A methionine on a strand of the target, a SnoaL-like domain-containing protein from Actinomycetes, marked the site studied here, a surface that mixed other methionines with polar loops and acidic side chains.

Target sequence: MSNPYLDEDGMYRPLEMSEAASASPAYAAARRSWAATNAGDRDAWIAGWNPEGTIEDPVGPSMFDAEGIGHTGTERLLEFWEKAVATPDHIEFRFDRGIAAGDELLCVGTMRTHMGSDIMEIDIAVDYRVDSQGQLVNLRAFWEQDVAMASGLRPLTDDDRAAIAGAVKKDV

Starting design, a 79-residue minibinder: SERERELERKVKRKAYRLRKLKKFMDFFNEAYEEFKKQGQKDLAVAARQIFDRFKEEYLEVKEEYEEAVEDYLEFLEEQ

The binder met the target with two helices. All structures and binding outcomes described here were computed predictions, and none was measured in an experiment. Each mutant was made from the best design so far and compared with it.

The first mutant combined p.Phe24His, p.Glu30Ile and p.Ala31Ser on helix 1. Phe24 had rested against target Thr87, Pro88, Asp89 and Met115, Glu30 had touched target Phe64 and formed a salt bridge with Lys83, and Ala31 had met target Met63. The combination was predicted to diminish binding and was dropped. The binder could not be placed reliably, so no contacts were available to explain the loss.

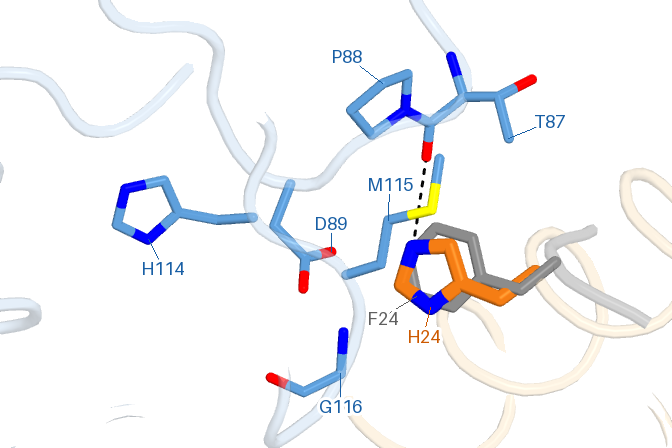
Close-up of p.Phe24His, with the old side chain gray, the new one orange, and target residues including Thr87, Asp89 and Met115 blue. In every panel, a dashed line is a polar contact in that particular model; the description keeps to bonds found in a majority of the models.

The mutation p.Phe24Gln replaced the same ring, beside target Thr87, Pro88, Asp89 and Met115, with an amide. It was predicted to boost binding, and this mutant became the best design so far. Gln24 still lay against target Thr87 and Met115 and added hydrogen bonds to the backbone of Thr87 and Gly116. It probably satisfied polar loop atoms that a phenyl ring could only cover.

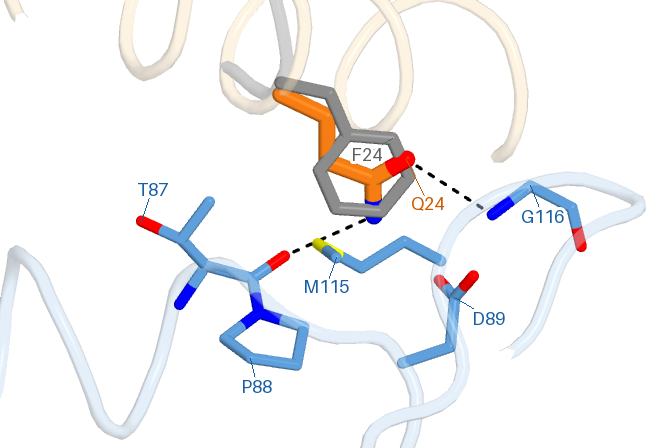
The p.Phe24Gln mutation beside target Thr87, Met115 and Gly116.

One helical turn along, p.Phe28Leu shrank a side chain that touched target Met115 and Met149. The change was predicted to diminish binding sharply, so Phe28 stayed. Leu28 held no lasting contact with the target, suggesting that this position needed the reach and broad face of the ring, which pairs well with methionine sulfur.

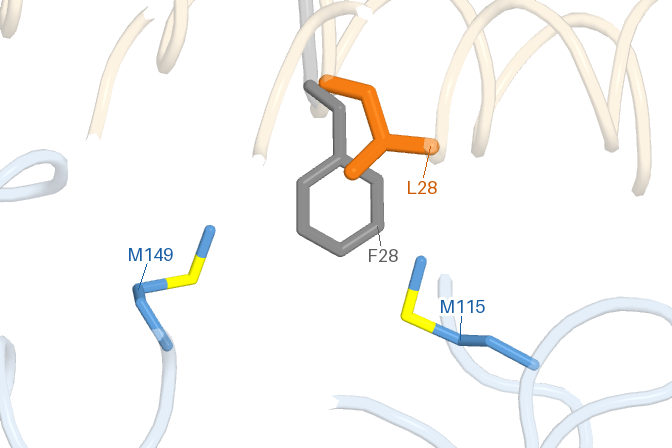
The p.Phe28Leu mutation with target Met115 and Met149.

On helix 1, p.Arg17Glu reversed the charge of a residue hydrogen-bonded to target Ser117. Predicted binding was essentially unchanged, and the mutation was not kept. Glu17 found no stable partner, while binder Lys23 came against target Thr87. The arginine's bond seemed dispensable.

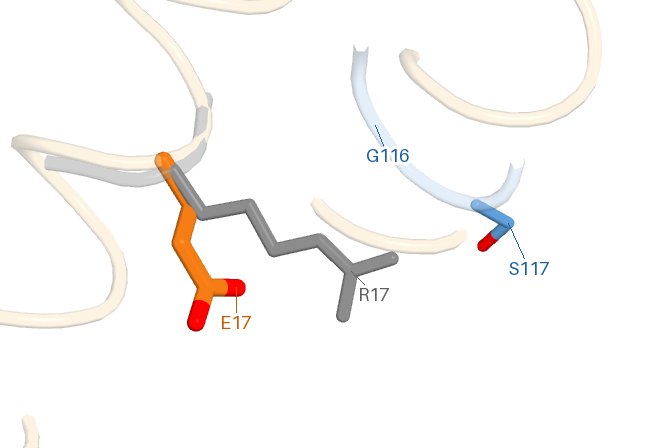
The p.Arg17Glu mutation near target Gly116 and Ser117.

The next mutant joined p.Phe27Gln on helix 1 with p.Leu43Tyr and p.Ala47Phe on helix 2. Phe27 had contacted target Met63, Phe64 and Lys83, Leu43 had met target Asp146 and Met149, and Ala47 had grazed that same Met149. Together they were predicted to diminish binding greatly and were discarded. Gln27 left target Met63 but hydrogen-bonded to Thr87 and the Lys83 backbone, Tyr43 bonded to target Asp146, and Phe47 reached target Met63 and Met149. However, binder Gln24 lost target Met115 and Gly116, and binder Phe28 lost target Met149. These losses may have outweighed the gains, though no single mutation could be blamed.

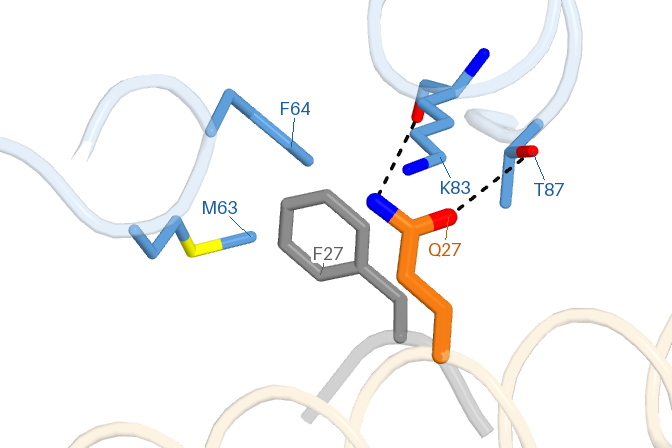
The p.Phe27Gln mutation among target Met63, Phe64, Lys83 and Thr87.

Late in helix 1, p.Phe35Asn replaced a ring lying against target Met63 and Gln145. This was predicted to diminish binding and was set aside. Asn35 hydrogen-bonded to the backbone of target Met63, but the binder shifted, and its Lys20 traded backbone bonds to target Ala86 and Pro88 for a salt bridge with Asp89. The ring's bulk had probably helped seat the helix.

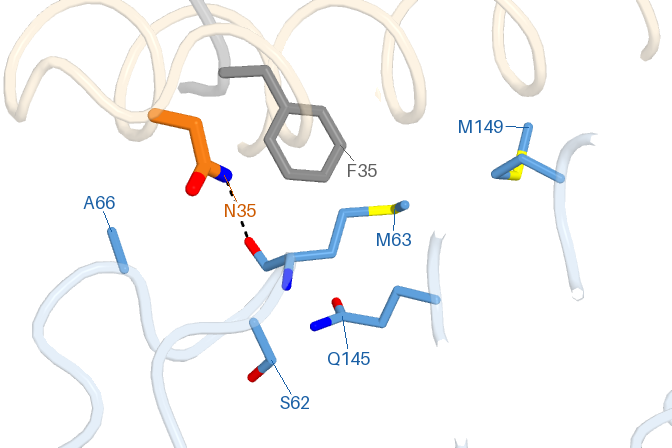
The p.Phe35Asn mutation with target Met63, Gln145 and Met149.

With p.Gln24His, a ring replaced the amide that bonded to the backbone of target Thr87 and Gly116 and touched Met115. The mutant was predicted to diminish binding, and Gln24 remained. His24 kept contact with target Thr87 and Met115 but lost the hydrogen bonds, probably because its rigid ring could not aim polar atoms as glutamine did.

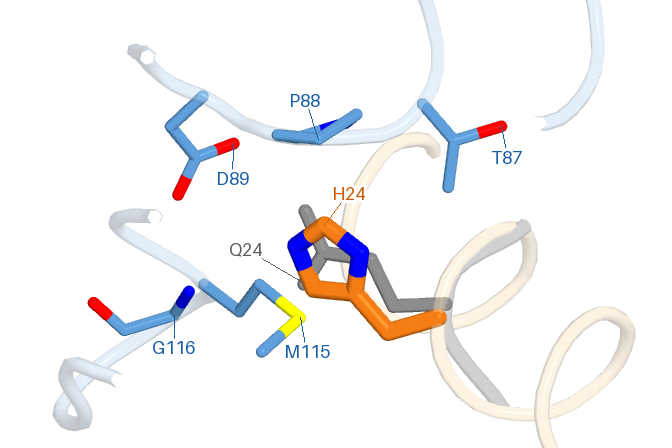
The p.Gln24His mutation beside target Thr87, Met115 and Gly116.

On helix 2, p.Phe54Ala cut a ring touching target Met115 down to a methyl group. It was predicted to diminish binding markedly and was rejected. Ala54 made no persistent target contact, and binder Gln38 and Glu57 lost their holds on target Ser62 and Gly116, respectively. Alanine likely left a gap beside the methionine.

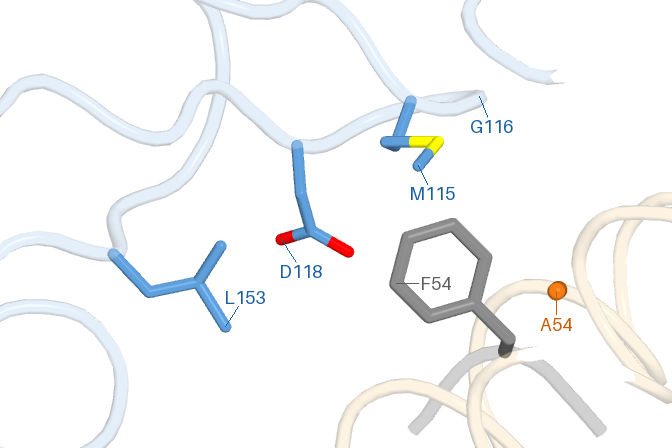
The p.Phe54Ala mutation with target Met115, Asp118 and Leu153.

Also on helix 2, p.Leu43Met lengthened a side chain resting on target Asp146 and Met149. Binding was predicted to stay about level, so Leu43 was retained. Met43 preserved those contacts and added target Gln145, an extra touch that apparently mattered little.

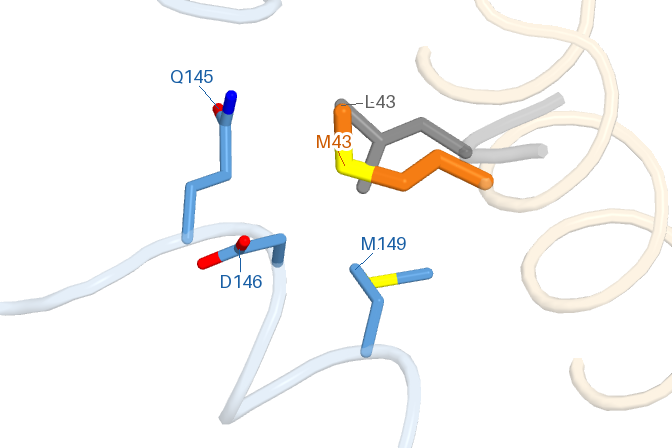
The p.Leu43Met mutation near target Gln145, Asp146 and Met149.

Another mutant carried p.Lys20Arg, p.Gln24Lys and p.Phe27Met on helix 1. Lys20 had bonded to the backbone of target Ala86, Thr87 and Pro88 and touched Asp89. Gln24 had engaged target Thr87, Met115 and Gly116, and Phe27 had covered target Met63, Phe64 and Lys83. The set was predicted to diminish binding and was not adopted. Arg20 kept the backbone bonds and reached target Lys170, and both new basic residues formed salt bridges with target Asp89. Yet Lys24 lacked glutamine's backbone bonds, and Met27 touched only target Phe64 and Thr87. Charge pairing apparently did not repay the combined losses.

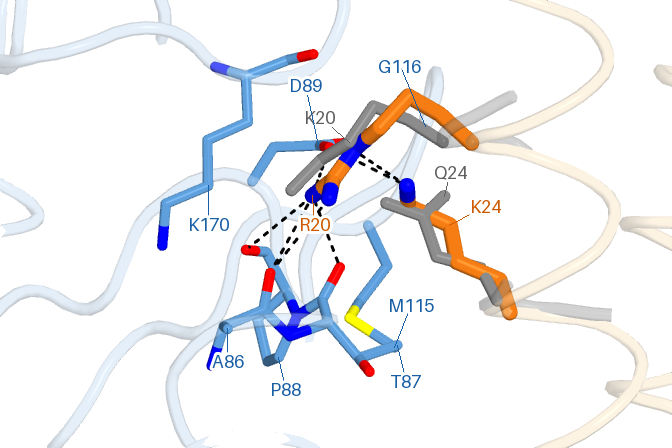
The p.Lys20Arg and p.Gln24Lys mutations with target Thr87, Asp89, Met115 and Lys170.

The mutation p.Phe35Asp put a carboxylate where the ring met target Met63 and Gln145. It was predicted to diminish binding severely, and Phe35 stayed. Asp35 had no settled target contact, and binder Phe27 lost target Lys83. Like asparagine, aspartate removed nonpolar bulk, and the cost of placing a charge near methionine may explain the larger drop.

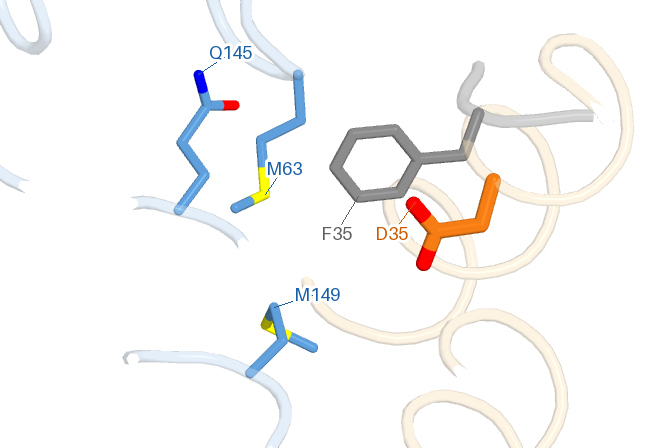
The p.Phe35Asp mutation beside target Met63, Gln145 and Met149.

Next, p.Phe54Leu exchanged the helix 2 ring on target Met115 for a branched aliphatic chain. This mutant was predicted to boost binding and became the best design so far. Leu54 touched both Met115 and Leu153 of the target, while binder Lys23, Phe28 and Ile50 gained target Thr87, Met120 and Gly152, respectively. Taken with the alanine result, this suggested that the position needed hydrophobic bulk but fitted leucine's shape better than a ring.

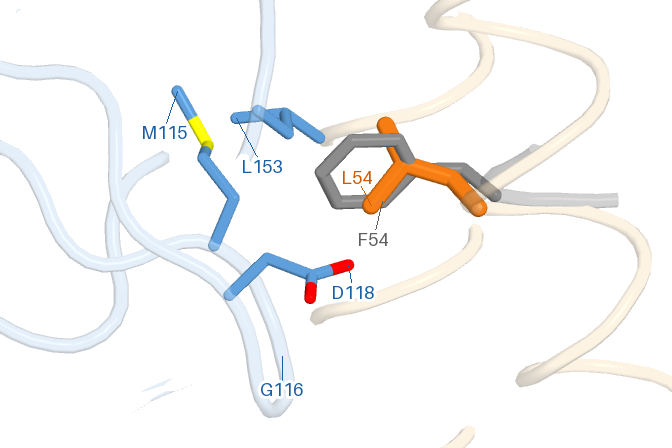
The p.Phe54Leu mutation with target Met115, Asp118 and Leu153.

Back on helix 1, p.Lys20Gln neutralized a residue that now bonded to the backbone of target Ala86 and Pro88 and touched Asp89. Predicted binding hardly moved, and Lys20 was kept. Gln20 bonded to the backbone of target Ala86 and Thr87, so donating hydrogen bonds seemed to matter more here than carrying a charge.

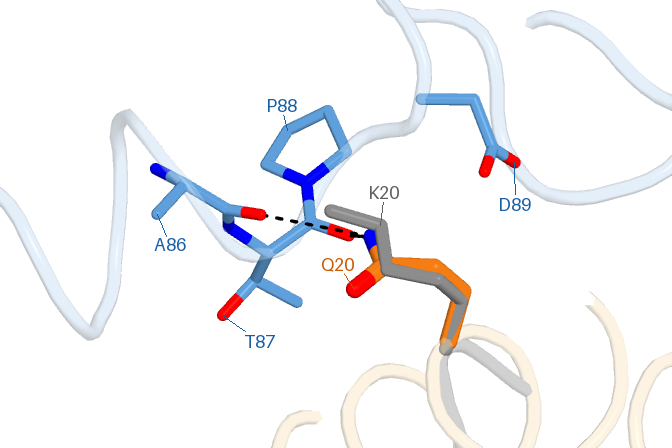
The p.Lys20Gln mutation near target Ala86, Thr87, Pro88 and Asp89.

The mutations p.Tyr16Glu, p.Leu21Arg and p.Gln24Met came together on helix 1. Tyr16 had only brushed target Asp171 and Val172, and Leu21 had skimmed target Gly116. Gln24 had hydrogen-bonded to target Thr87, Gly116 and now Asp89, while touching Met115. The mutant was predicted to diminish binding substantially and was abandoned. Glu16 made no durable contact, Arg21 formed a salt bridge with target Asp89, and Met24 lay on target Thr87, Pro88 and Met115 without hydrogen bonds. Losing the amide was a plausible cause, though this mutant did not isolate it.

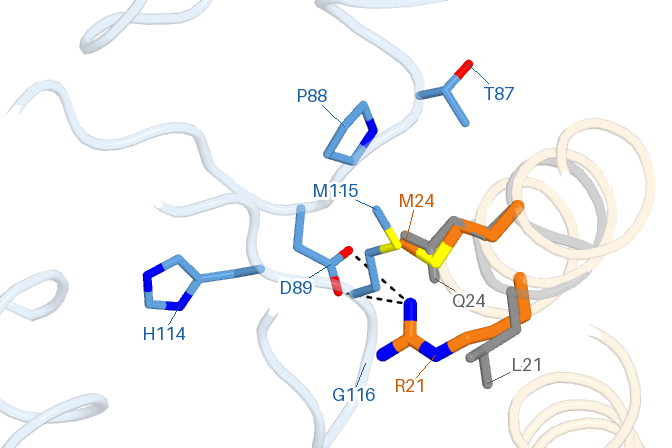
The p.Gln24Met and p.Leu21Arg mutations with target Thr87, Asp89, Met115 and Gly116.

A further mutant combined p.Phe27Leu and p.Glu34Met on helix 1 with p.Glu57Leu on helix 2. Phe27 had touched target Met63, Phe64 and Lys83, and Glu34 had met target Met63. Glu57 had lain along target Gly116 and Ser117, hydrogen-bonding to the serine, close to the like charge of Asp118. The combination was predicted to boost binding and was carried forward. Leu27 kept the ring's partners, Met34 touched target Met63 and Ala66, and Leu57 rested on target Asp118. Binder Phe28 gained target Met63, although Gln24 lost its bond to target Gly116. Relief of charge repulsion and better nonpolar cover of target Met63 may both have helped, but their shares could not be separated.

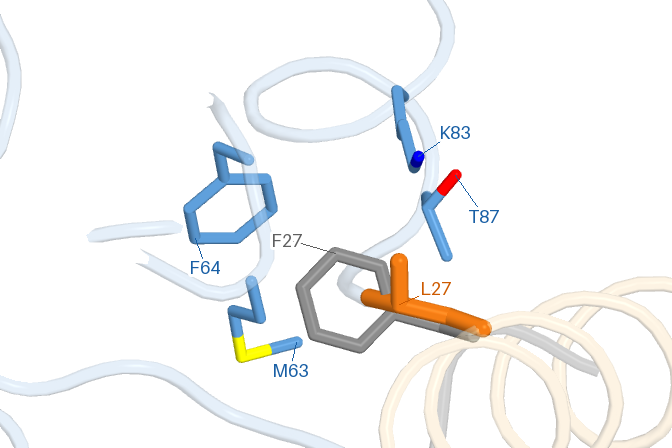
The p.Phe27Leu mutation among target Met63, Phe64, Lys83 and Thr87.

That mutant was the best overall. It carried p.Phe24Gln, p.Phe27Leu, p.Glu34Met, p.Phe54Leu and p.Glu57Leu, which together were predicted to boost binding greatly over the start, with a confidently modelled interface.

Final sequence: SERERELERKVKRKAYRLRKLKKQMDLFNEAYEMFKKQGQKDLAVAARQIFDRLKELYLEVKEEYEEAVEDYLEFLEEQ

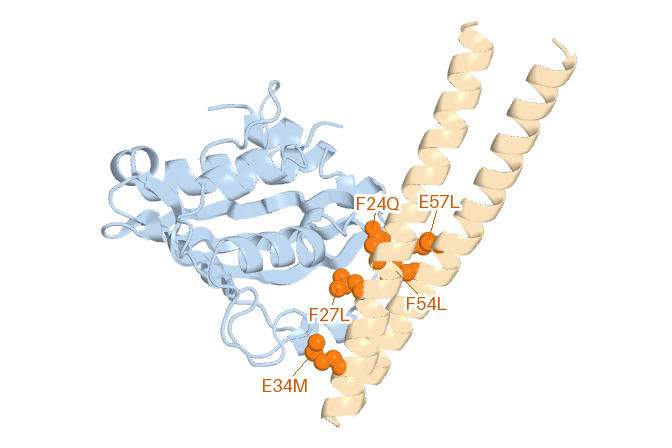
The whole final complex, with the target pale blue, the binder pale orange and side chains that differ from the start as orange spheres.

The predictions favored a binder that laid a hydrophobic face across target Met63, Met115 and Met149. On the binder, that meant aromatic rings at 28 and 35 and a medium-sized aliphatic residue, leucine, at 54, supported by Ala31, Leu43, Ala46 and Ile50. Nonpolar Leu27, Met34 and Leu57 were favored as a group. Toward the target loop around Thr87, they favored flexible hydrogen-bond donors: glutamine at binder position 24, and either lysine or glutamine at 20. Binder Glu30 and Arg53 kept salt bridges with target Lys83 and Asp118, though neither was tested alone, while positions 17 and 43 tolerated the single mutations tried.

The predictions argued against shrinking binder position 28 to leucine or 54 to alanine, placing a small polar or acidic residue at 35, and giving up the amide at 24. Mutants that added salt bridges to target Asp89 while losing backbone hydrogen bonds or established packing were consistently predicted to diminish binding.